A protein surface that mixes an exposed β-strand edge, oily side chains and charged groups sets a binder several chemical tasks at once. It must pair with the backbone, cover the nonpolar patches and replace the water it strips from polar atoms. Our target, a DUF3883 domain-containing protein from an unclassified Mesorhizobium, offers such a site.

Target sequence: MDRDQKVGARGEEIVYRAELERVRLLGHGEPEKHVIWVSRTHPGADHDIRSIDKEGKPLWLEVKSTMGVDGRFEWPQREFEKALRERDQYILWRVYEAHTTHPIAKPFANPAGLLERCMLRVD

Starting minibinder, 68 residues: MREVRLVDGSIAYVRFIRRPDGADDPDGLTIELSFPTPEVDISALEDPVNRERLRRAIAESLAELRAA

Predicted structure:
Amino acid sequence: MDRDQKVGARGEEIVYRAELERVRLLGHGEPEKHVIWVSRTHPGADHDIRSIDKEGKPLWLEVKSTMGVDGRFEWPQREFEKALRERDQYILWRVYEAHTTHPIAKPFANPAGLLERCMLRVD
Amino acid sequence: MREVRLVDGSIAYVRFIRRPDGADDPDGLTIELSFPTPEVDISALEDPVNRERLRRAIAESLAELRAA
């Protein structure tokens, strides 16, 4: 596993564990039944983690990690299209300093809504 | 890569990347975004001036891809 894959996996683990705790605090019971680390078992999926919101509706989490504080990430079209379909239920997690003892993780709901008017159709 | 000067004066970057090898998706396009700090990330696009500037840079990046 190369360095980029290890950084990505670490960032996904950080978000996964945070989601387990958030869902536990919601009181739905058995958080491991609601928070699924999809990309670990299905690397071709269009999201990394499936979770639930406070009302029990599904959330689709995508984790973009970096070793430093630079804000660079890649967003393949298939993942962007998922974000467009799921809107507020799609959460882009940005994880900075993923290999340190104090990584920075920030969620952005409905990220495709912010970019929607920026994208041009390629014909 | 195209520069996008944000309202706060910082610089974001955008480009499209063609991914021909081993692609499962026939479209094969990836947008690459770069924001300067964790405090200036995708939420900077909540400002409509920043969104319009990014839109122009995206259009230019796509035009470059087509010309290649």

Every structure and binding effect here is a computed prediction, and none is a measurement.

In the starting model, the binder's third strand pairs with the target's backbone from Gly71 to Gln77. The binder's first helix lies by the target's Arg94, Tyr96 and Phe108, and its second by the target's Cys118. Each step mutates the best design so far and is judged against it.

## Step 1: I42N

The binder's Ile42, in the first helix, rests against the target's Phe108 and Pro111. Does I42N increase binding, decrease it or leave it unchanged?

Prediction: A large decrease. The variant finds no reliable binding pose, probably because a polar amide is a poor cover for these nonpolar rings.

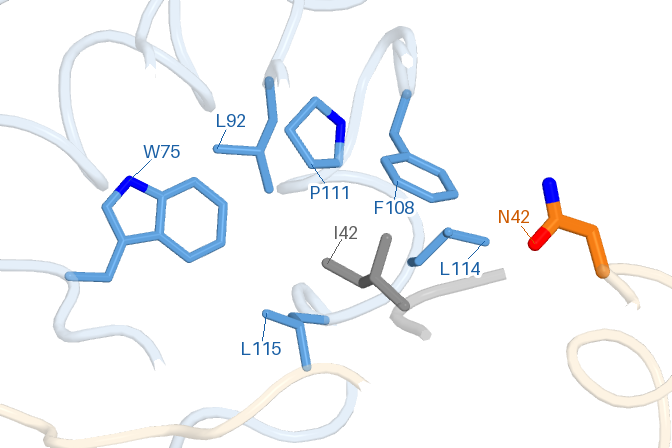
I42N overlaid on the earlier pose, with the old side chain gray, the new one orange and target residues, including Phe108 and Pro111, blue. These views use one predicted model apiece and draw its polar contacts as dashes; the description keeps to bonds found in a majority of the models.

## Step 2: P38A

Also in the first helix, the binder's Pro38 touches the target's Val69 and Tyr96 and makes a backbone hydrogen bond to its Lys106. How does P38A fare?

Prediction: Far worse, with no trustworthy pose. Proline's ring may both fill this spot and brace the helix's beginning.

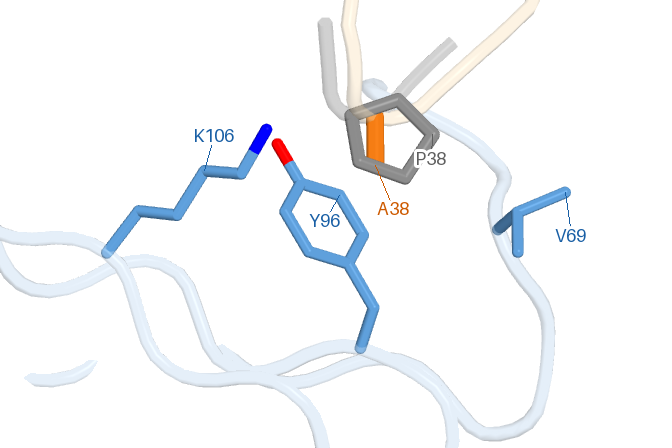
P38A with the target's Val69, Tyr96 and Lys106.

## Step 3: E32Q

On the binder's pairing strand, Glu32 lies against the target's Arg72 and the like-charged Glu74. Does E32Q bring stronger binding?

Prediction: No, binding is about the same. The new glutamine hydrogen-bonds to Glu74 but leaves Arg72, so gain and loss may cancel. The starting design stays.

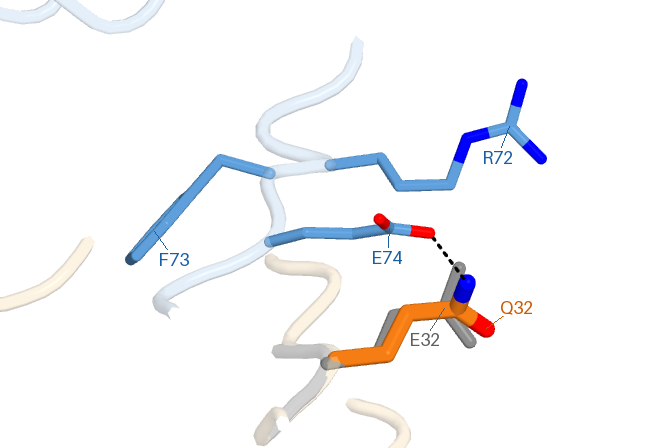
E32Q with the target's Arg72, Phe73 and Glu74.

## Step 4: I58L

The binder's Ile58, in the second helix, contacts the target's Cys118. Is I58L an improvement?

Prediction: No, a large regression. Leucine only grazes Cys118 and its neighbors, and the binder's Phe35 loses its backbone pairing with the target's Gly71. Moving a branch point seems enough to unsettle the fit.

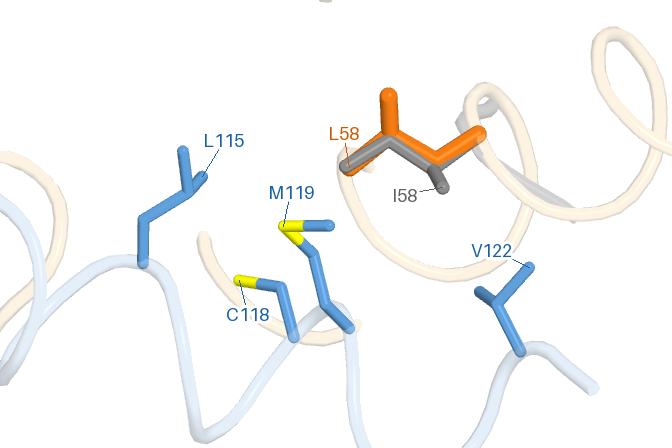
I58L with the target's Leu115, Cys118, Met119 and Val122.

## Step 5: L62F

One turn along, the binder's Leu62 sits against the target's Val122. With L62F as the only difference, would binding stay the same?

Prediction: No, it would fall sharply. No convincing pose emerges, perhaps because the rigid ring needs more room.

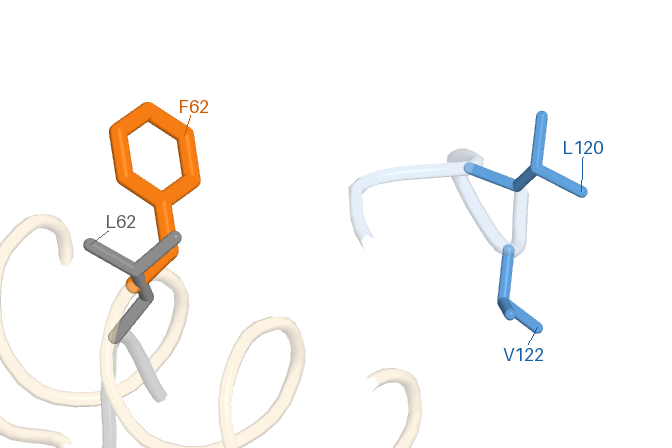
L62F with the target's Leu120 and Val122.

## Step 6: R55G

The binder's Arg55, also in the second helix, leans on the target's Cys118. Does R55G raise binding, lower it or leave it alone?

Prediction: It lowers it greatly. Glycine hardly reaches Cys118, and the binder's Glu32 and Ser34 part from the target's Arg72. Losing the long side chain probably removes support, and glycine may also loosen the helix.

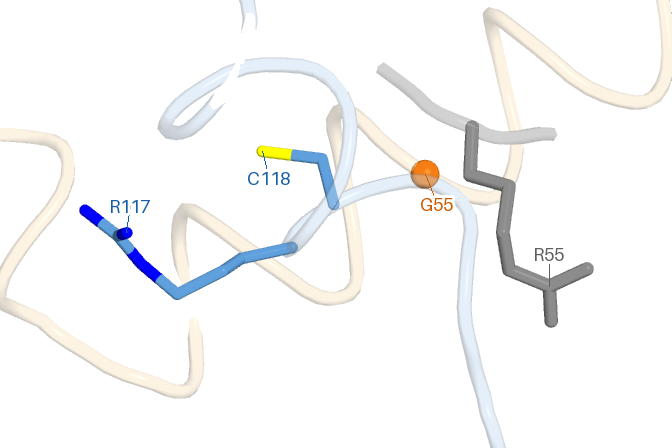
R55G with the target's Arg117 and Cys118.

## Step 7: D25W

Asp25, in a binder loop, just brushes the target's Arg78. How does D25W compare?

Prediction: Much worse, without a dependable pose. So faint a contact cannot explain this, though a bulky ring might disturb the loop.

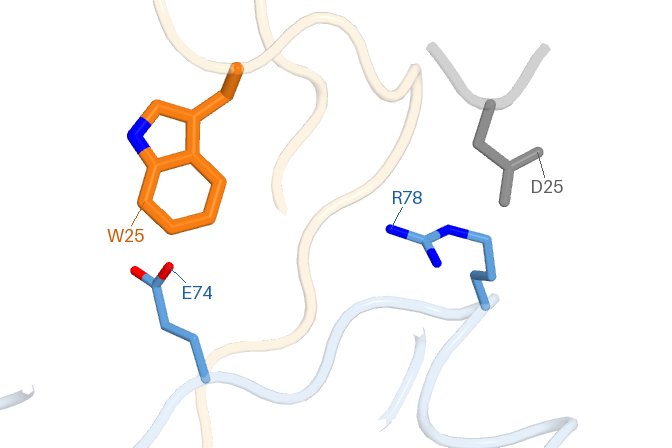
D25W overlaid on the earlier pose, with the target's Glu74 and Arg78.

## Step 8: R55Q

We return to the binder's Arg55 and its contact with the target's Cys118. Does R55Q strengthen binding?

Prediction: No, binding weakens drastically and the pose becomes uncertain. Glutamine suits helices, so glycine's flexibility is unlikely to be the whole story. Arginine's reach or charge probably matters.

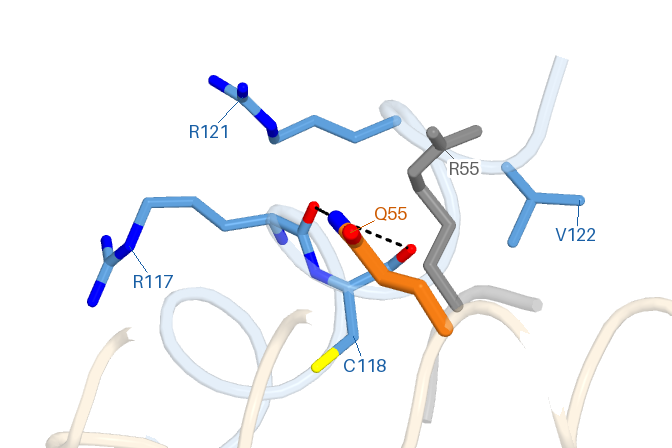
R55Q with the target's Arg117, Cys118, Arg121 and Val122.

## Step 9: F35M

The binder's Phe35, on the pairing strand, bonds backbone to backbone with the target's Gly71 and touches its Phe73. Does F35M improve the design?

Prediction: No, it is a regression. Methionine keeps the backbone bond but loses Phe73, suggesting that the aromatic ring packs better here.

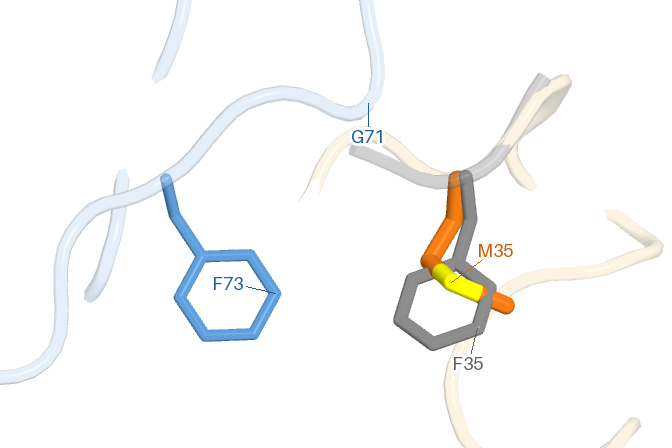
F35M with the target's Gly71 and Phe73.

## Step 10: E39Y

The binder's Glu39, in the first helix, makes only glancing contact with the target's Lys106. Would binding hold steady with E39Y?

Prediction: No, it would drop steeply, leaving no credible pose. The contacts offer little explanation, although a longer-range attraction to the lysine may be lost.

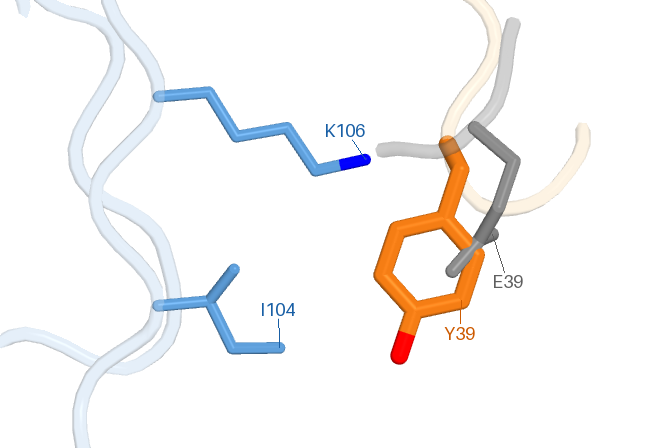
E39Y overlaid on the earlier pose, with the target's Ile104 and Lys106.

## Step 11: R51F

The binder's Arg51, in the second helix, skims the target's Leu114 and Cys118. Is binding increased, decreased or unchanged by R51F?

Prediction: Decreased. The ring settles against the target's Leu114 and Arg117, while the binder's Pro38 loses its hydrogen bond to the target's Lys106. The cause is unclear, but added local contact evidently need not help.

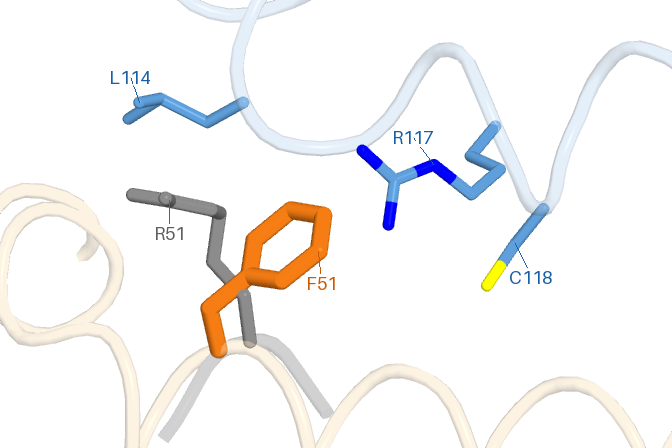
R51F with the target's Leu114, Arg117 and Cys118.

## Step 12: D41G

From the binder's first helix, Asp41 forms a salt bridge with the target's Arg94, hydrogen-bonds to its Tyr96 and touches its Phe108. How does D41G fare?

Prediction: Far worse, with no settled pose. Glycine can make neither side-chain bond, which likely removes an anchor.

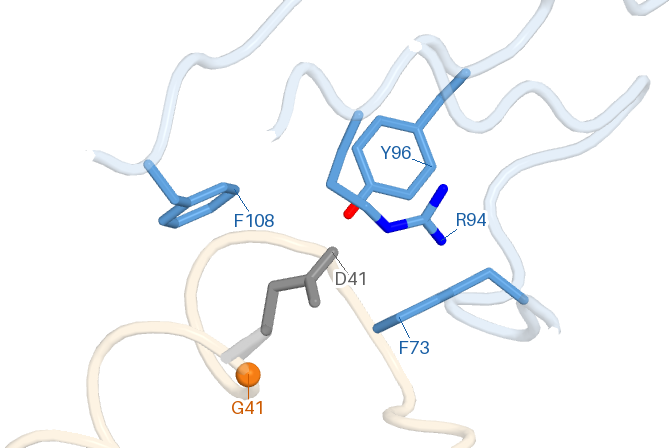
D41G overlaid on the earlier pose, with the target's Arg94, Tyr96 and Phe108.

## Step 13: D41E

Again we start from the binder's Asp41, bonded to the target's Arg94 and Tyr96. Does D41E give stronger binding?

Prediction: Yes, binding is stronger. Glutamate keeps both bonds and now also contacts the target's Gly71 and Phe73. The pose shifts: the binder's Leu29 gains a hydrogen bond to the target's Gln77, while the binder's Phe35 leaves the target's Phe73. The extra methylene plausibly lets the binder sit better without giving up the charge pair. D41E is carried forward.

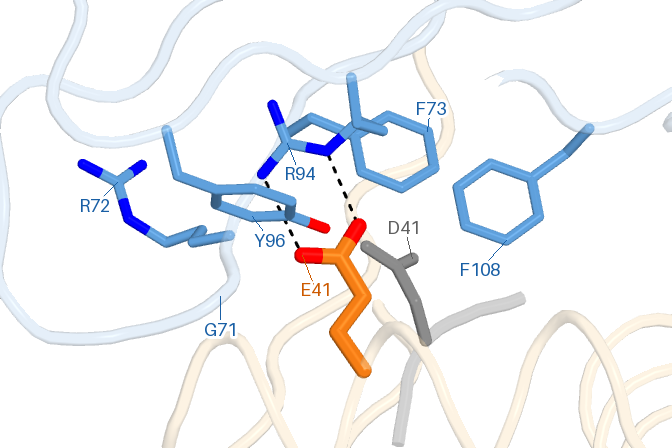
D41E with the target's Gly71, Phe73, Arg94 and Tyr96.

## Step 14: I42L

In the shifted pose, the binder's Ile42 meets the target's Tyr96, Lys106 and Phe108. Is I42L an improvement?

Prediction: No, a step back. Leucine touches the same residues, so the contacts do not explain the loss. Taken with I42N, this suggests that both nonpolar character and shape count.

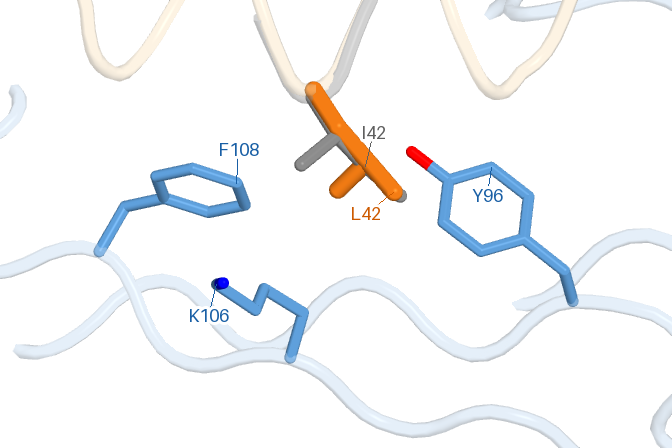
I42L with the target's Tyr96, Lys106 and Phe108.

## Step 15: R19H

Arg19, in a binder loop, makes a salt bridge with the target's Glu74. If R19H were the only change, would binding remain the same?

Prediction: Yes, roughly. Histidine makes no lasting contact with the target, so the bridge appears to be worth little, as is common for pairs exposed to water. Arginine stays.

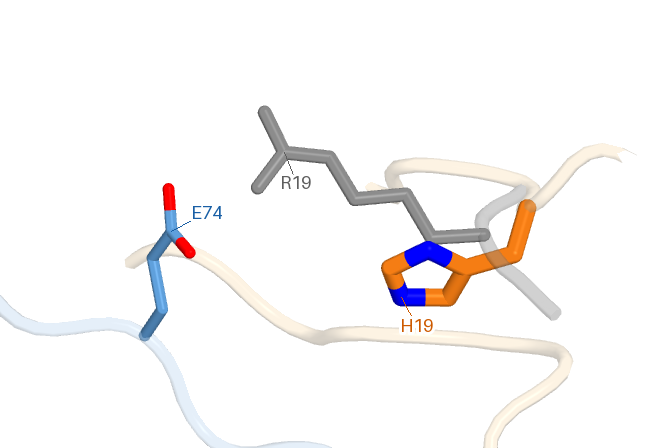
R19H with the target's Glu74.

## Step 16: D25E

The binder's loop residue Asp25 now lightly brushes the target's Gln77. Does D25E move binding up, down or neither?

Prediction: Neither. Glutamate holds no steady contact, and there is probably little to lose. Aspartate stays.

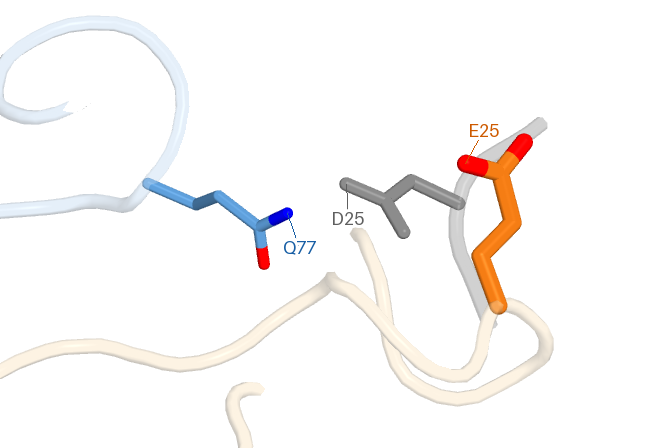
D25E with the target's Gln77.

## Step 17: L33F

Midway along the pairing strand, the binder's Leu33 meets the target's Phe73 through both backbone bonding and side-chain packing. How does L33F compare with the best design so far?

Prediction: It fares better. Phenylalanine keeps those contacts and extends to the target's Trp75 and Leu114, probably filling a hydrophobic space that leucine leaves partly empty. Elsewhere, the binder's Phe16 meets the target's Phe80 and Cys118, and the binder's Asp24 gains a salt bridge to the target's Arg78. L33F is carried forward alongside D41E.

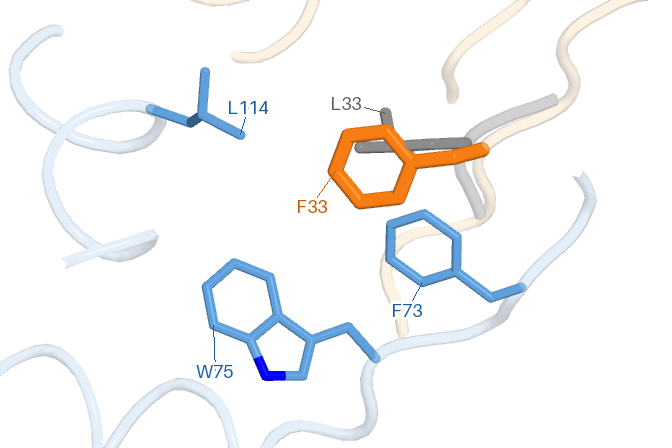
L33F with the target's Phe73, Trp75 and Leu114.

## Step 18: D25N

The binder's Asp25 now rests against the target's Gln77. Does D25N make binding stronger?

Prediction: No, it about matches the best design so far. Asparagine only skims the target's Gln77 and Arg78. With Glu and Asn tolerated but Trp not, this loop seems to care more about size or polarity than charge. Aspartate again stays.

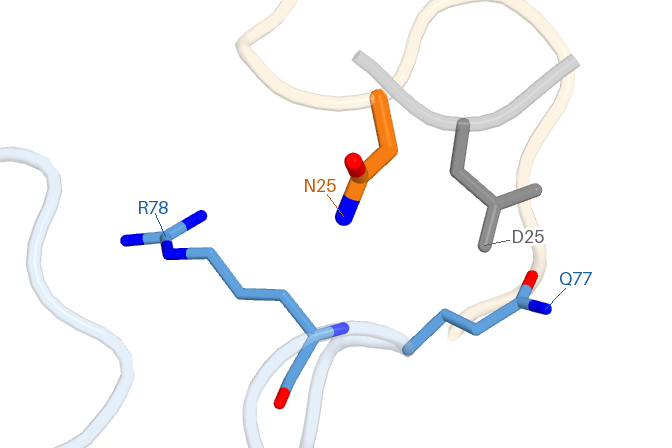
D25N with the target's Gln77 and Arg78, the old binder overlaid on the new pose.

## Step 19: E41Q

The binder's Glu41 bonds to the target's Arg94 and Tyr96 and lies against its Gly71 and Phe73. Does E41Q improve binding?

Prediction: No, binding declines. Glutamine still hydrogen-bonds to Arg94 and Tyr96, but the salt bridge and the contacts with Gly71 and Phe73 disappear. Since the two side chains are nearly the same size, charge is the likely difference.

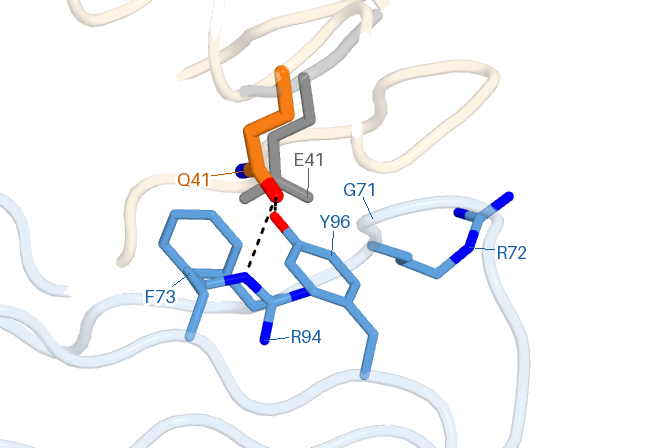
E41Q with the target's Gly71, Phe73, Arg94 and Tyr96.

## What this target wants

The best design overall is L33F/D41E. It has a confidently modelled interface and is predicted to bind far better than the start.

Final sequence: MREVRLVDGSIAYVRFIRRPDGADDPDGLTIEFSFPTPEVEISALEDPVNRERLRRAIAESLAELRAA

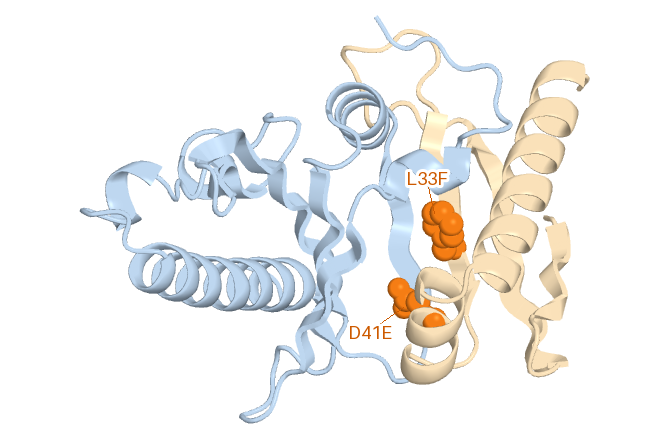
The final complex, with the target pale blue, the binder pale orange and the side chains changed by L33F/D41E as orange spheres.

The predictions favor a binder strand that pairs with the target's Gly71 to Gln77, with aromatic rings at binder positions 33 and 35. The first of these covers the target's Phe73, Trp75 and Leu114. The second was tested only before the pose shifted.

In the binder's first helix, they favor glutamate at 41, with both the reach and the charge to engage the target's Arg94 and Tyr96, flanked by Pro38 and Ile42. In the second helix, they favor keeping Arg55, Ile58 and Leu62, though those too were tested only in the starting design.

The binder's positions 19, 25 and 32 tolerate the modest polar swaps tried, with no predicted gain. The models argue against removing the acid at binder position 41, exchanging isoleucine for leucine at 42 or 58, and adding aromatic bulk at 25, 39, 51 or 62. Of the places tried, a new ring is predicted to pay only at 33, where the target's hydrophobic side chains can receive it.